Binder replacements against a flavin reductase-like protein

The target is a flavin reductase-like domain-containing protein from Mycobacteriales.

Target sequence: MEESALSPEVLRGAYGAFPSGVTALCAMGDDRAVGMAASSFTSVSLEPALVSVCVARSSTTWPVLRRARRLGVSVLSEAQDSAARALAAKDASRRFDNIDWESSSDGAIFVRGSALWLDCSVVEEVPAGDHEIVVLAIERLYAYPDIEPIVFHSSRFRKLS

Starting minibinder: NFFFLLAPHSFDGEPTPEGDFNEAMYDLADQITDEREQDAFADGVNALLMADGNPARQRRVLARIRRRFPRLFPDLVQIVRDYYAARAREQQ

Predicted complex (target, then binder):
């Protein structure tokens, strides 16, 4: 039995042993859609209705998203691996070119075809090493239970079936 | 169908060594048309990253990748070298 190093390279792979969904965190910026993807989405509380995501402190997207009045969280479907990749692209100006999305009057952005839409506001940002745990309050919820989600596992996008 | 060096918490692409590595490896893997072979390539790359800090294991993984993907291997090695060189510069 060989012990693994605790390097970022090892940890990223090792964390993939725990399967997750993928969420899109999106909002309207000054004059364009802004967003990123995350696999760290977790439910937190039923009353009040809270969820969380972890965001790297080095993120250049999160500072823009945190300023929005509302943040749209979309649980991506099994058909949306390309959207997940696009939201991770280096050129942030091109991320939404091939994504079918809509905005609310309060500036939340939702990815159409997703399994769940959460219209959220930021409640708290808790420092945690090189990341923050962002706690979000759910203001509105739209569920599409017949849509199957994408799974992130072993550094791959997978389907449930 | 796969990602490398993604944080399990957030996916915010940027001009970083991780982002550069990911794009280069995606381009390389896209040359593989057979889905099972593409998955095996991705598994090899991830196994190599998981072997960080263990040179003997890294050599074994590299040998396996070389045997299965000999045409792509030189480019893969260059991508890995570029990544670790950039990582080393960030730590200084």
């Amino acid at each position: 039995m060989e012990e693994s190093a605790l390097s970022p390279e090892v940890l990223r792979g090792a964390y993939g042993a725990f399967p997750s969904g993928v969420t899109a965190l999106c909002a309207m910026g000054d004059d364009r859609a802004v967003g990123m993807a995350a696999s760290s989405f977790t439910s937190v509380s039923l009353e009040p209705a809270l969820v969380s995501v972890c965001v790297a402190r080095s993120s250049t997207t999160w500072p823009v998203l945190r300023r929005a009045r509302r943040l749209g969280v979309s649980v991506l479907s099994e058909a949306q691996d390309s959207a997940a990749r696009a939201l991770a692209a280096k050129d942030a100006s091109r991320r939404f070119d091939n994504i079918d999305w809509e905005s609310s009057s309060d500036g939340a952005i939702f990815v159409r075809g997703s399994a769940l839409w959460l219209d959220c506001s930021v409640v708290e940002e808790v420092p945690a090493g090189d990341h923050e745990i962002v706690v979000l309050a759910i203001e509105r919820l739209y569920a599409y239970p017949d849509i199957e989600p994408i799974v992130f596992h072993s550094s791959r996008f997978r389907k449930l079936s | 169908n796969f990602f490398f060096l993604l944080a399990p918490h957030s996916f915010d692409g940027e001009p970083t060594p991780e982002g550069d590595f990911n794009e280069a490896m995606y381009d390389l893997a896209d040359q593989i048309t057979d889905e099972r072979e593409q998955d095996a390539f991705a598994d090899g790359v991830n196994a190599l990253l998981m072997a960080d800090g263990n040179p003997a294991r890294q050599r074994r993984v590299l040998a396996r990748i070389r045997r299965r993907f000999p045409r792509l291997f030189p480019d893969l090695v260059q991508i890995v070298r570029d990544y670790y060189a950039a990582r080393a510069r960030e730590q200084q």

All structures and changes in binding described here are computed predictions, not measurements.

1. The binder's Glu18, in its first helix, rests against target Arg12 and forms a salt bridge with it. Is E18F a predicted gain, loss or wash? Result: A gain, and the variant becomes the running best. Phe18 gives up the salt bridge but still lies against Arg12. An aromatic face can cover an arginine's flat, charged end, which may be worth more here than a charge pair competing with water.

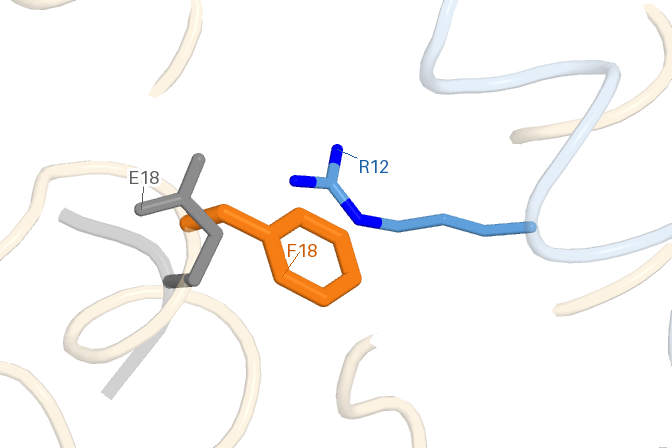
E18F beside target Arg12, with the old side chain gray, the new one orange and the target blue. In every panel, a dashed line is a polar contact in that particular model; the discussion ignores those that don't recur across predictions.

2. Binder Asp12, in a loop, touches target Met36, hydrogen-bonds to Ser59, Thr60 and Thr61, and pairs with Arg95. Binder Glu14 hydrogen-bonds to target Ser58. Should D12G/E14P bind better or worse than the running best? Result: Far worse; predicted binding drops sharply. Gly12 only grazes target Thr60, Pro14 has no lasting contact, and the binder shifts. Losing the aspartate's polar network is a likely cause, though proline may also distort the loop.

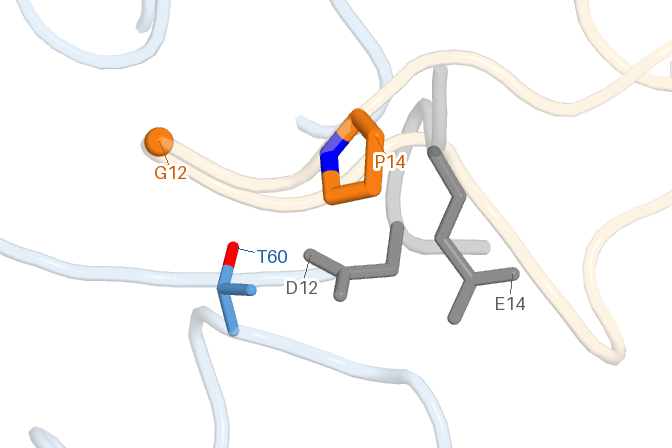
D12G/E14P near target Thr60, with the old binder laid onto the new pose.

3. Binder Phe11 sits among target Ala37, Phe152 and their neighbours, and binder Gly13 shares a backbone hydrogen bond with target Ala88. Binder Phe18 meets target Arg12, while binder Met50 covers target Val10, Gly13 and Ala14. Is it fair to say F11L/G13M/F18Y/M50W outperforms the running best? Result: No, it is predicted to underperform badly. The binder cannot be placed reliably, so there are no contacts to show which replacement is responsible.

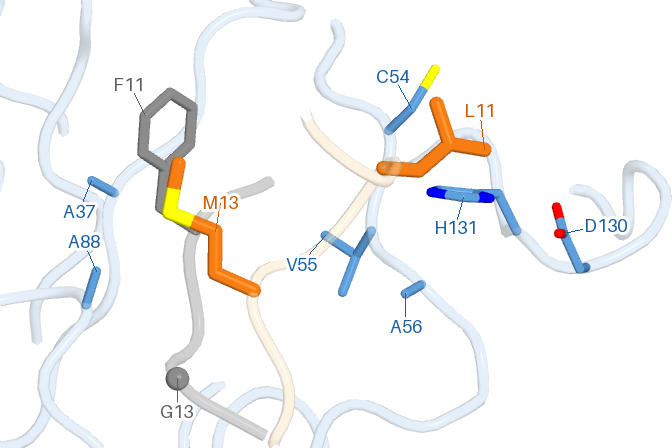
F11L and G13M laid onto the earlier pose, near target Ala37, Cys54, Ala88 and His131.

4. In the binder's first helix, Gly19 brushes target Lys90, and binder Tyr26 leans on target Arg85. Does G19A/Y26W sacrifice binding strength? Result: No, predicted strength is about the same, and the running best stays. Ala19 makes no steady contact, and Trp26 takes over the contact with Arg85, suggesting that either aromatic ring can serve against this arginine.

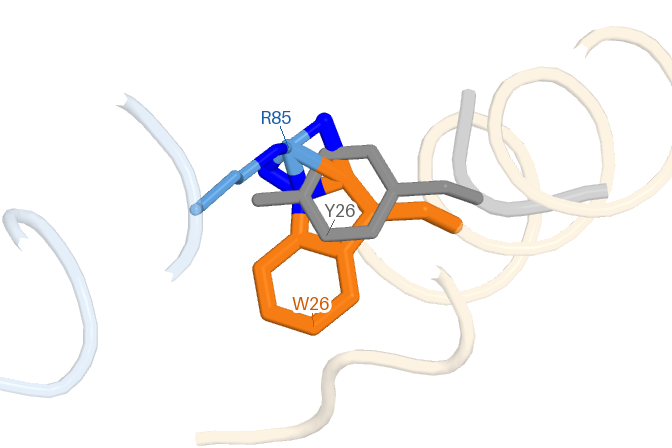
Y26W beside target Arg85.

5. Binder Gly19 lies at the edge of target Lys90, and Asp43, in the binder's second helix, forms a salt bridge with target Arg156. Would G19D/D43G make the binder better? Result: Probably not; it looks worse in the prediction. Asp19 reaches Lys90, but Gly43 hardly meets Arg156, and the binder shifts, losing its Pro8 contacts. The missing salt bridge or glycine's tendency to loosen a helix could be responsible.

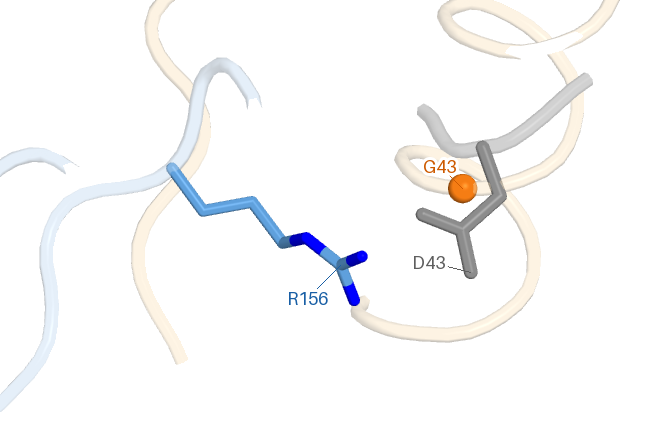
D43G beside target Arg156.

6. The binder's Leu5 skims target Ser155, its Glu14 bonds to target Ser58, and its Phe18 and Met50 rest on the target helix spanning Val10 to Ala14. Is binding enhanced by L5E/E14W/F18Q/M50W? Result: No, predicted binding is greatly diminished. No dependable pose emerges. That also happens in round 3, which shares M50W, so tryptophan may be too bulky there, but neither round isolates it.

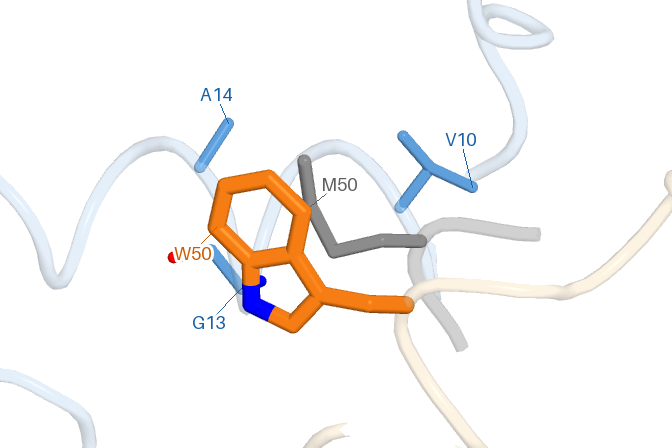
M50W with target Val10, Gly13 and Ala14.

7. Binder Phe3 grazes target Ser155, and binder Pro8 contacts target Arg12, Tyr15 and Ser39. Binder His9 makes backbone bonds with target Ser39 and Ser40 and touches Cys54 and His131, while binder Ala29 has no steady contact. Is F3K/P8T/H9N/A29G a gain, loss or wash? Result: A large predicted gain, and all four replacements join the running best. Lys3 lies against target Asp81 and Phe157, with backbone bonds to Arg156 and Phe157. Thr8 keeps the contact with target Tyr15, and Asn9 retains the backbone bonds while adding a hydrogen bond to target His131. The backbone of binder Phe4 also bonds to target Arg85. Better anchoring of the loop probably explains the gain, though no single replacement can be credited.

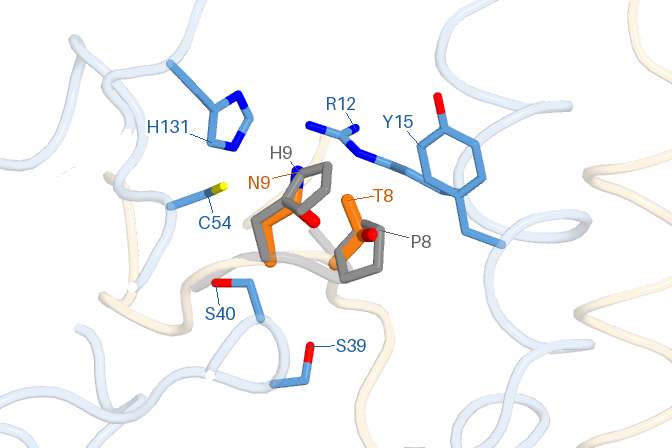
H9N and P8T among target Arg12, Tyr15, Ser39, Ser40, Cys54 and His131.

8. Binder Asp12 still ties together target Ser59, Thr60, Thr61 and Arg95. For someone choosing a variant to order, is D12W better or worse than the running best? Result: Far worse; modelled binding falls steeply. Trp12 lies against target Ala37 and Ala88, and the hydrogen bonds and salt bridge are gone. This single replacement suggests that the site needs a compact, negatively charged acceptor, for which hydrophobic bulk is no substitute.

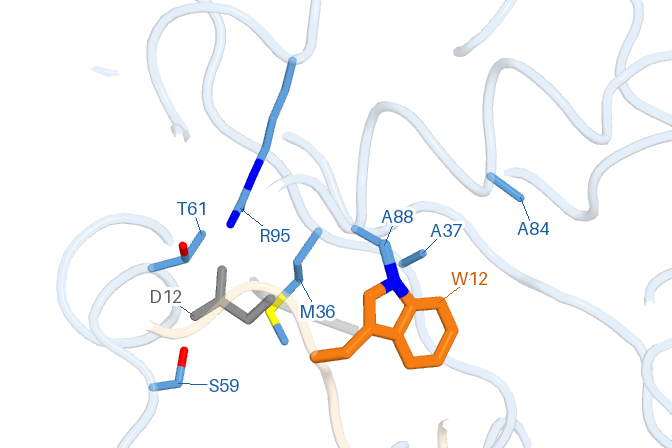
D12W among target Ala37, Ser59, Thr61, Ala88 and Arg95.

9. Binder Asp52, in a loop between helices, hydrogen-bonds to target Ser7 and sits against the like-charged Glu9. Is it accurate to say D52E outperforms the running best? Result: No, it is predicted to underperform. Glu52 reaches target Val10 but loses the Ser7 bond and remains near Glu9. The longer side chain seems to keep the repulsion while giving up the fit.

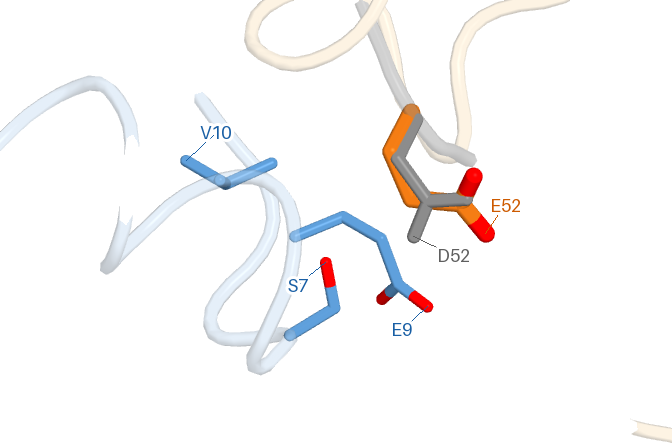
D52E with target Ser7, Glu9 and Val10.

10. Binder Lys3 touches target Asp81 and Phe157, and its backbone bonds to target Arg156 and Phe157. Does K3Y sacrifice binding strength? Result: Yes, predicted strength is sacrificed. Tyr3 touches target Asp81, Arg85 and Phe157, but its backbone bonds disappear, as does the bond from binder Phe4 to Arg85. A flexible, positive side chain near Asp81 may let the backbone settle where a ring does not.

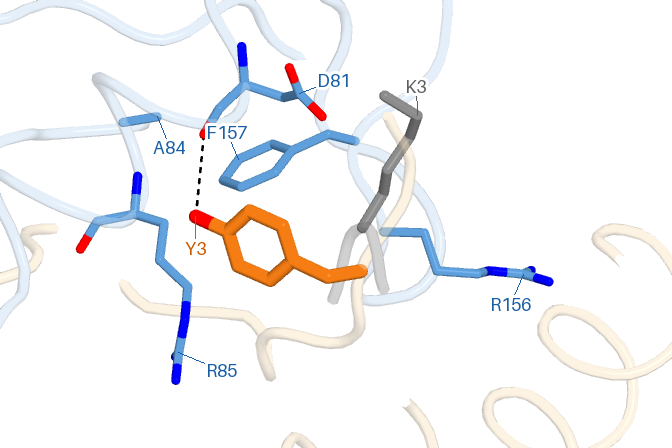
K3Y among target Asp81, Arg85, Arg156 and Phe157.

11. Binder Tyr26 rests on target Arg85, and binder Asp52 bonds to target Ser7. Would Y26R/D52E improve the binder? Result: Probably not; it is modelled as far worse. Glu52 again loses the Ser7 bond, and Arg26 puts a positive charge beside Arg85. Since D52E alone costs less, repulsion between the arginines probably adds to the damage.

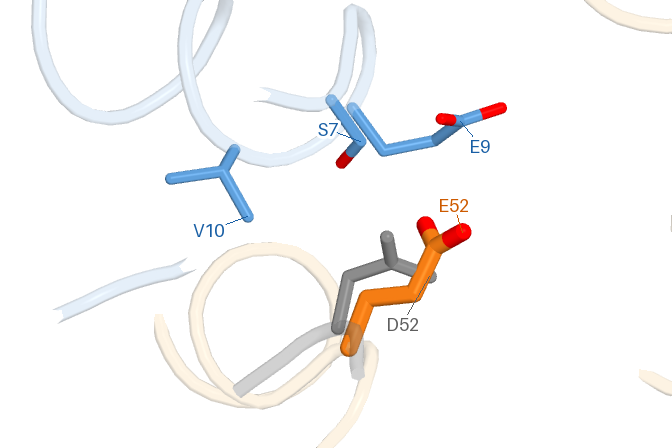
D52E beside target Ser7, Glu9 and Val10.

12. The binder's Asp20 and Asp39 form salt bridges with target Lys90 and Arg156, respectively. Does D20H/D39S enhance binding? Result: No, computed binding is much diminished. His20 and Ser39 make only glancing contact with those partners, and both bridges vanish. These basic target residues appear to favor acidic partners, although the cost cannot be divided between the two replacements.

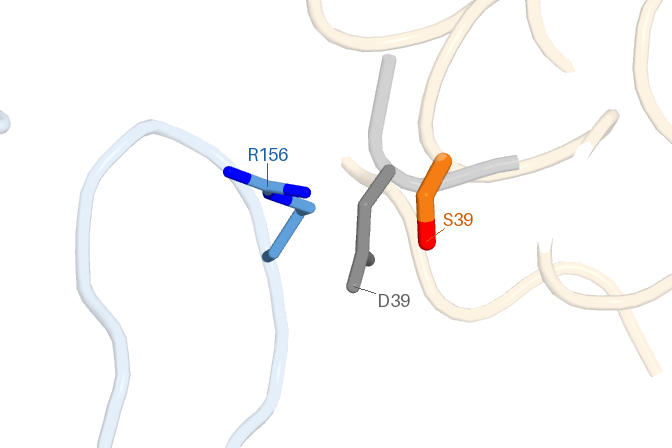
D39S beside target Arg156.

13. Binder Asp52 holds target Ser7 while carrying its negative charge close to target Glu9. Is D52Q a gain, loss or wash? Result: A predicted loss. Gln52 keeps the Ser7 bond and removes the like charge, so its own contacts do not explain the drop. Elsewhere, binder Arg87 stops nestling against Glu9, and binder Lys3 and Phe4 lose contacts. Glutamine and glutamate are both one carbon longer than aspartate, so length may matter more than charge here.

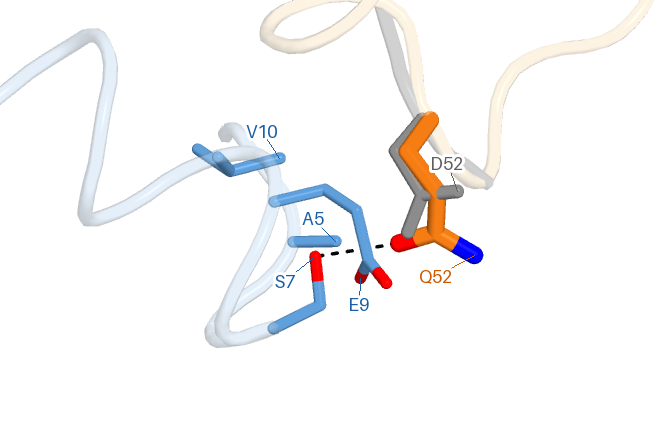
D52Q with target Ala5, Ser7, Glu9 and Val10.

14. The binder's Phe2 brushes target Arg156, and its Asn9 bonds to target Ser39, Ser40 and His131. Its Asp12 holds the polar site around target Thr61 and Arg95, and its Leu49 touches target Glu9. Does F2R/N9H/D12H/L49F bind better or worse than the running best? Result: Far worse, by prediction. Arg2 finds no stable partner, His9 merely grazes target Phe152, and His12 touches target Met36 and Ala56 without the polar network. Phe49 stays on Glu9. Disruption at positions 9 and 12 is the likeliest cause, in line with the other Asp12 replacements.

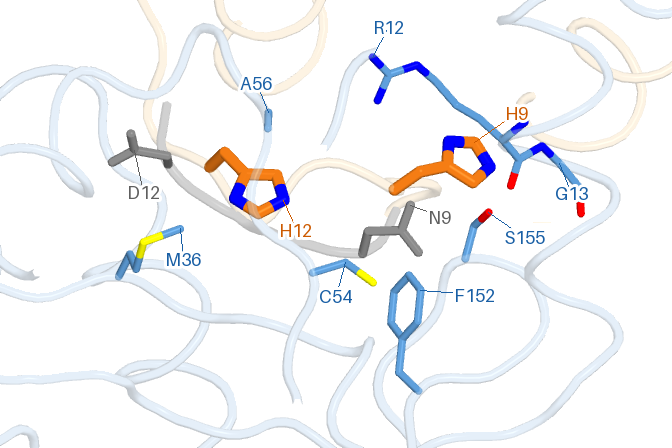
D12H and N9H near target Met36, Cys54, Ala56 and Phe152.

15. Binder Lys3 makes backbone bonds with target Arg156 and Phe157, and Arg87, in the binder's fourth helix, forms a salt bridge with target Glu9. Can K3W/R87N be said to outperform the running best? Result: No, it is expected to underperform. Trp3 only skims target Ser155 and Arg156, and Asn87 scarcely reaches Glu9. Either the lost backbone bonds or the lost charge pair could account for the decline.

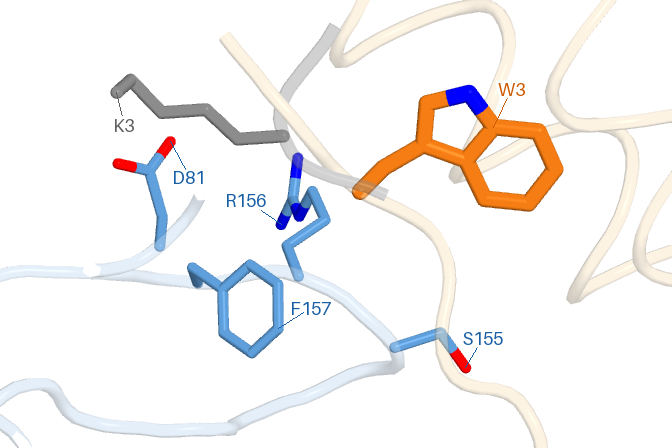
K3W with target Asp81, Ser155, Arg156 and Phe157.

16. The binder's Lys3 bonds to target Phe157, its Thr8 touches target Tyr15, its Asn9 bonds to target Ser39, Ser40 and His131, and its Phe18 covers target Arg12. Does K3F/T8P/N9H/F18E give up binding strength? Result: Yes, a great deal of predicted strength. Pro8 regains its backbone bond to Ser39 and Glu18 its salt bridge, but Phe3 lacks backbone bonds and His9 no longer bonds to Ser40 or His131. This variant is the starting design plus A29G, so Gly29 alone seems unable to supply the earlier gains.

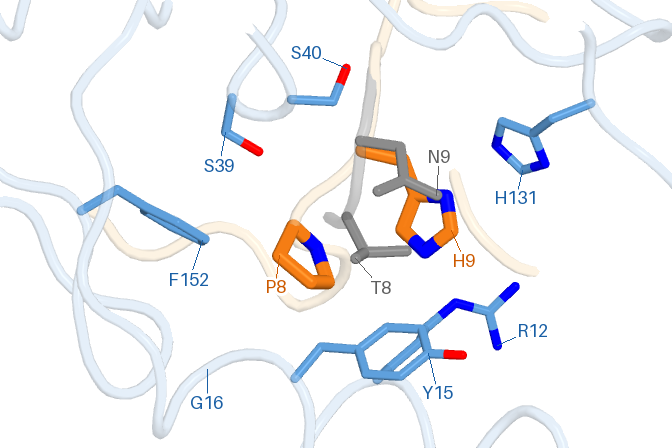
N9H and T8P among target Arg12, Tyr15, Ser39, Ser40 and His131.

17. Binder Lys3 lies along target Asp81 and Phe157, and binder Phe18 along target Arg12. Would K3F/F18V make a better binder? Result: Probably not; the prediction is worse. Phe3 touches target Arg85 and Phe157 without the backbone bonds, a loss shared by every aromatic replacement of Lys3. Val18 hardly reaches Arg12, suggesting that hydrophobic character without enough size is insufficient there. Both replacements may contribute.

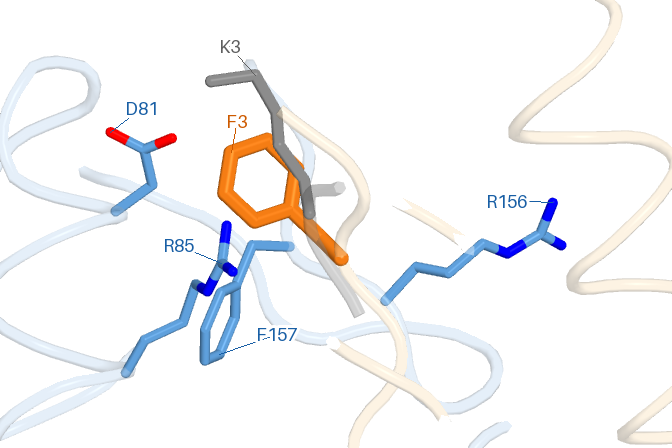
K3F among target Asp81, Arg85, Arg156 and Phe157.

18. Binder Leu5 touches target Ala88 and Phe157 and shares a backbone bond with Ser155, while binder Tyr84 just brushes target Glu9. Is binding enhanced by L5T/Y84Q? Result: Yes, predicted binding is enhanced, and this becomes the running best. Thr5 keeps the Ser155 bond and sits against target Phe152 and Phe157, while Gln84 has no steady contact. Binder Phe11 gains contact with Phe157 and leaves target Val22 and Ala88. The smaller threonine may help the loop fit this aromatic patch, though its effect is not separated from that of Y84Q.

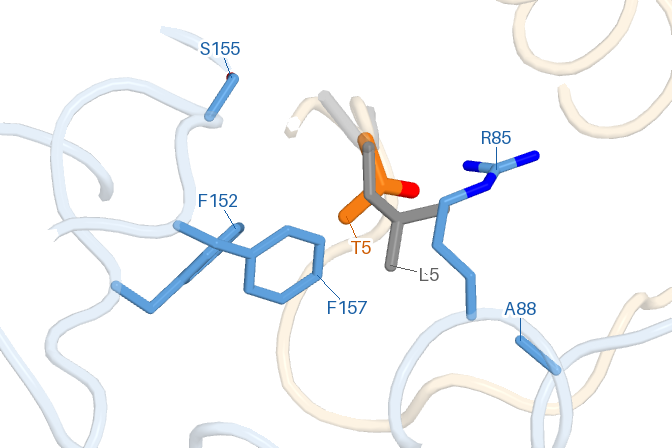
L5T among target Arg85, Ala88, Phe152, Ser155 and Phe157.

The best design overall comes from round 18. It carries F3K/L5T/P8T/H9N/E18F/A29G/Y84Q and is predicted to bind far better than the start, with a confidently modelled interface.

Final sequence: NFKFTLATNSFDGEPTPFGDFNEAMYDLGDQITDEREQDAFADGVNALLMADGNPARQRRVLARIRRRFPRLFPDLVQIVRDYQAARAREQQ

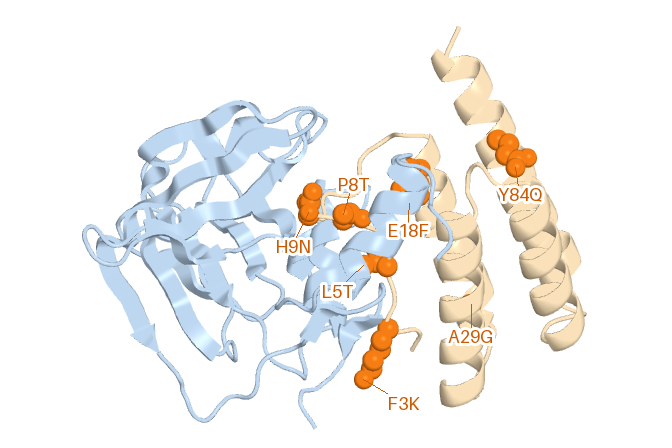
The final complex, with the target pale blue, the binder pale orange and side chains that differ from the start as orange spheres.

What does this target want from a binder? The predictions favor an N-terminal loop held down by hydrogen bonds, many from its backbone. The clearest preference is for aspartate at binder position 12, facing target Ser59, Thr60, Thr61 and Arg95. Lysine is favored at position 3, beside target Asp81 and Phe157. The binder's small, polar Thr5, Thr8 and Asn9 belong to favored combinations, although none is tested alone, and its Phe11 lies against target Phe152 and Phe157.

Beyond that loop, the predictions favor aromatic rings at binder positions 18 and 26, against target Arg12 and Arg85. They also favor keeping acids at position 20 for target Lys90 and at 39 and 43 for target Arg156, and the short Asp52 for target Ser7. The best design retains Met50 and Arg87 against the target helix bearing Glu9 and Val10.

The predictions disfavor replacing binder Asp12, putting a ring at position 3, lengthening residue 52 and placing a positive charge at 26. Tryptophan at 50 is suspect on weaker evidence. Nearly every unfavorable variant after round 7 also loses the backbone bond from binder Phe4 to target Arg85, so the seating of the loop is worth checking even after a distant replacement.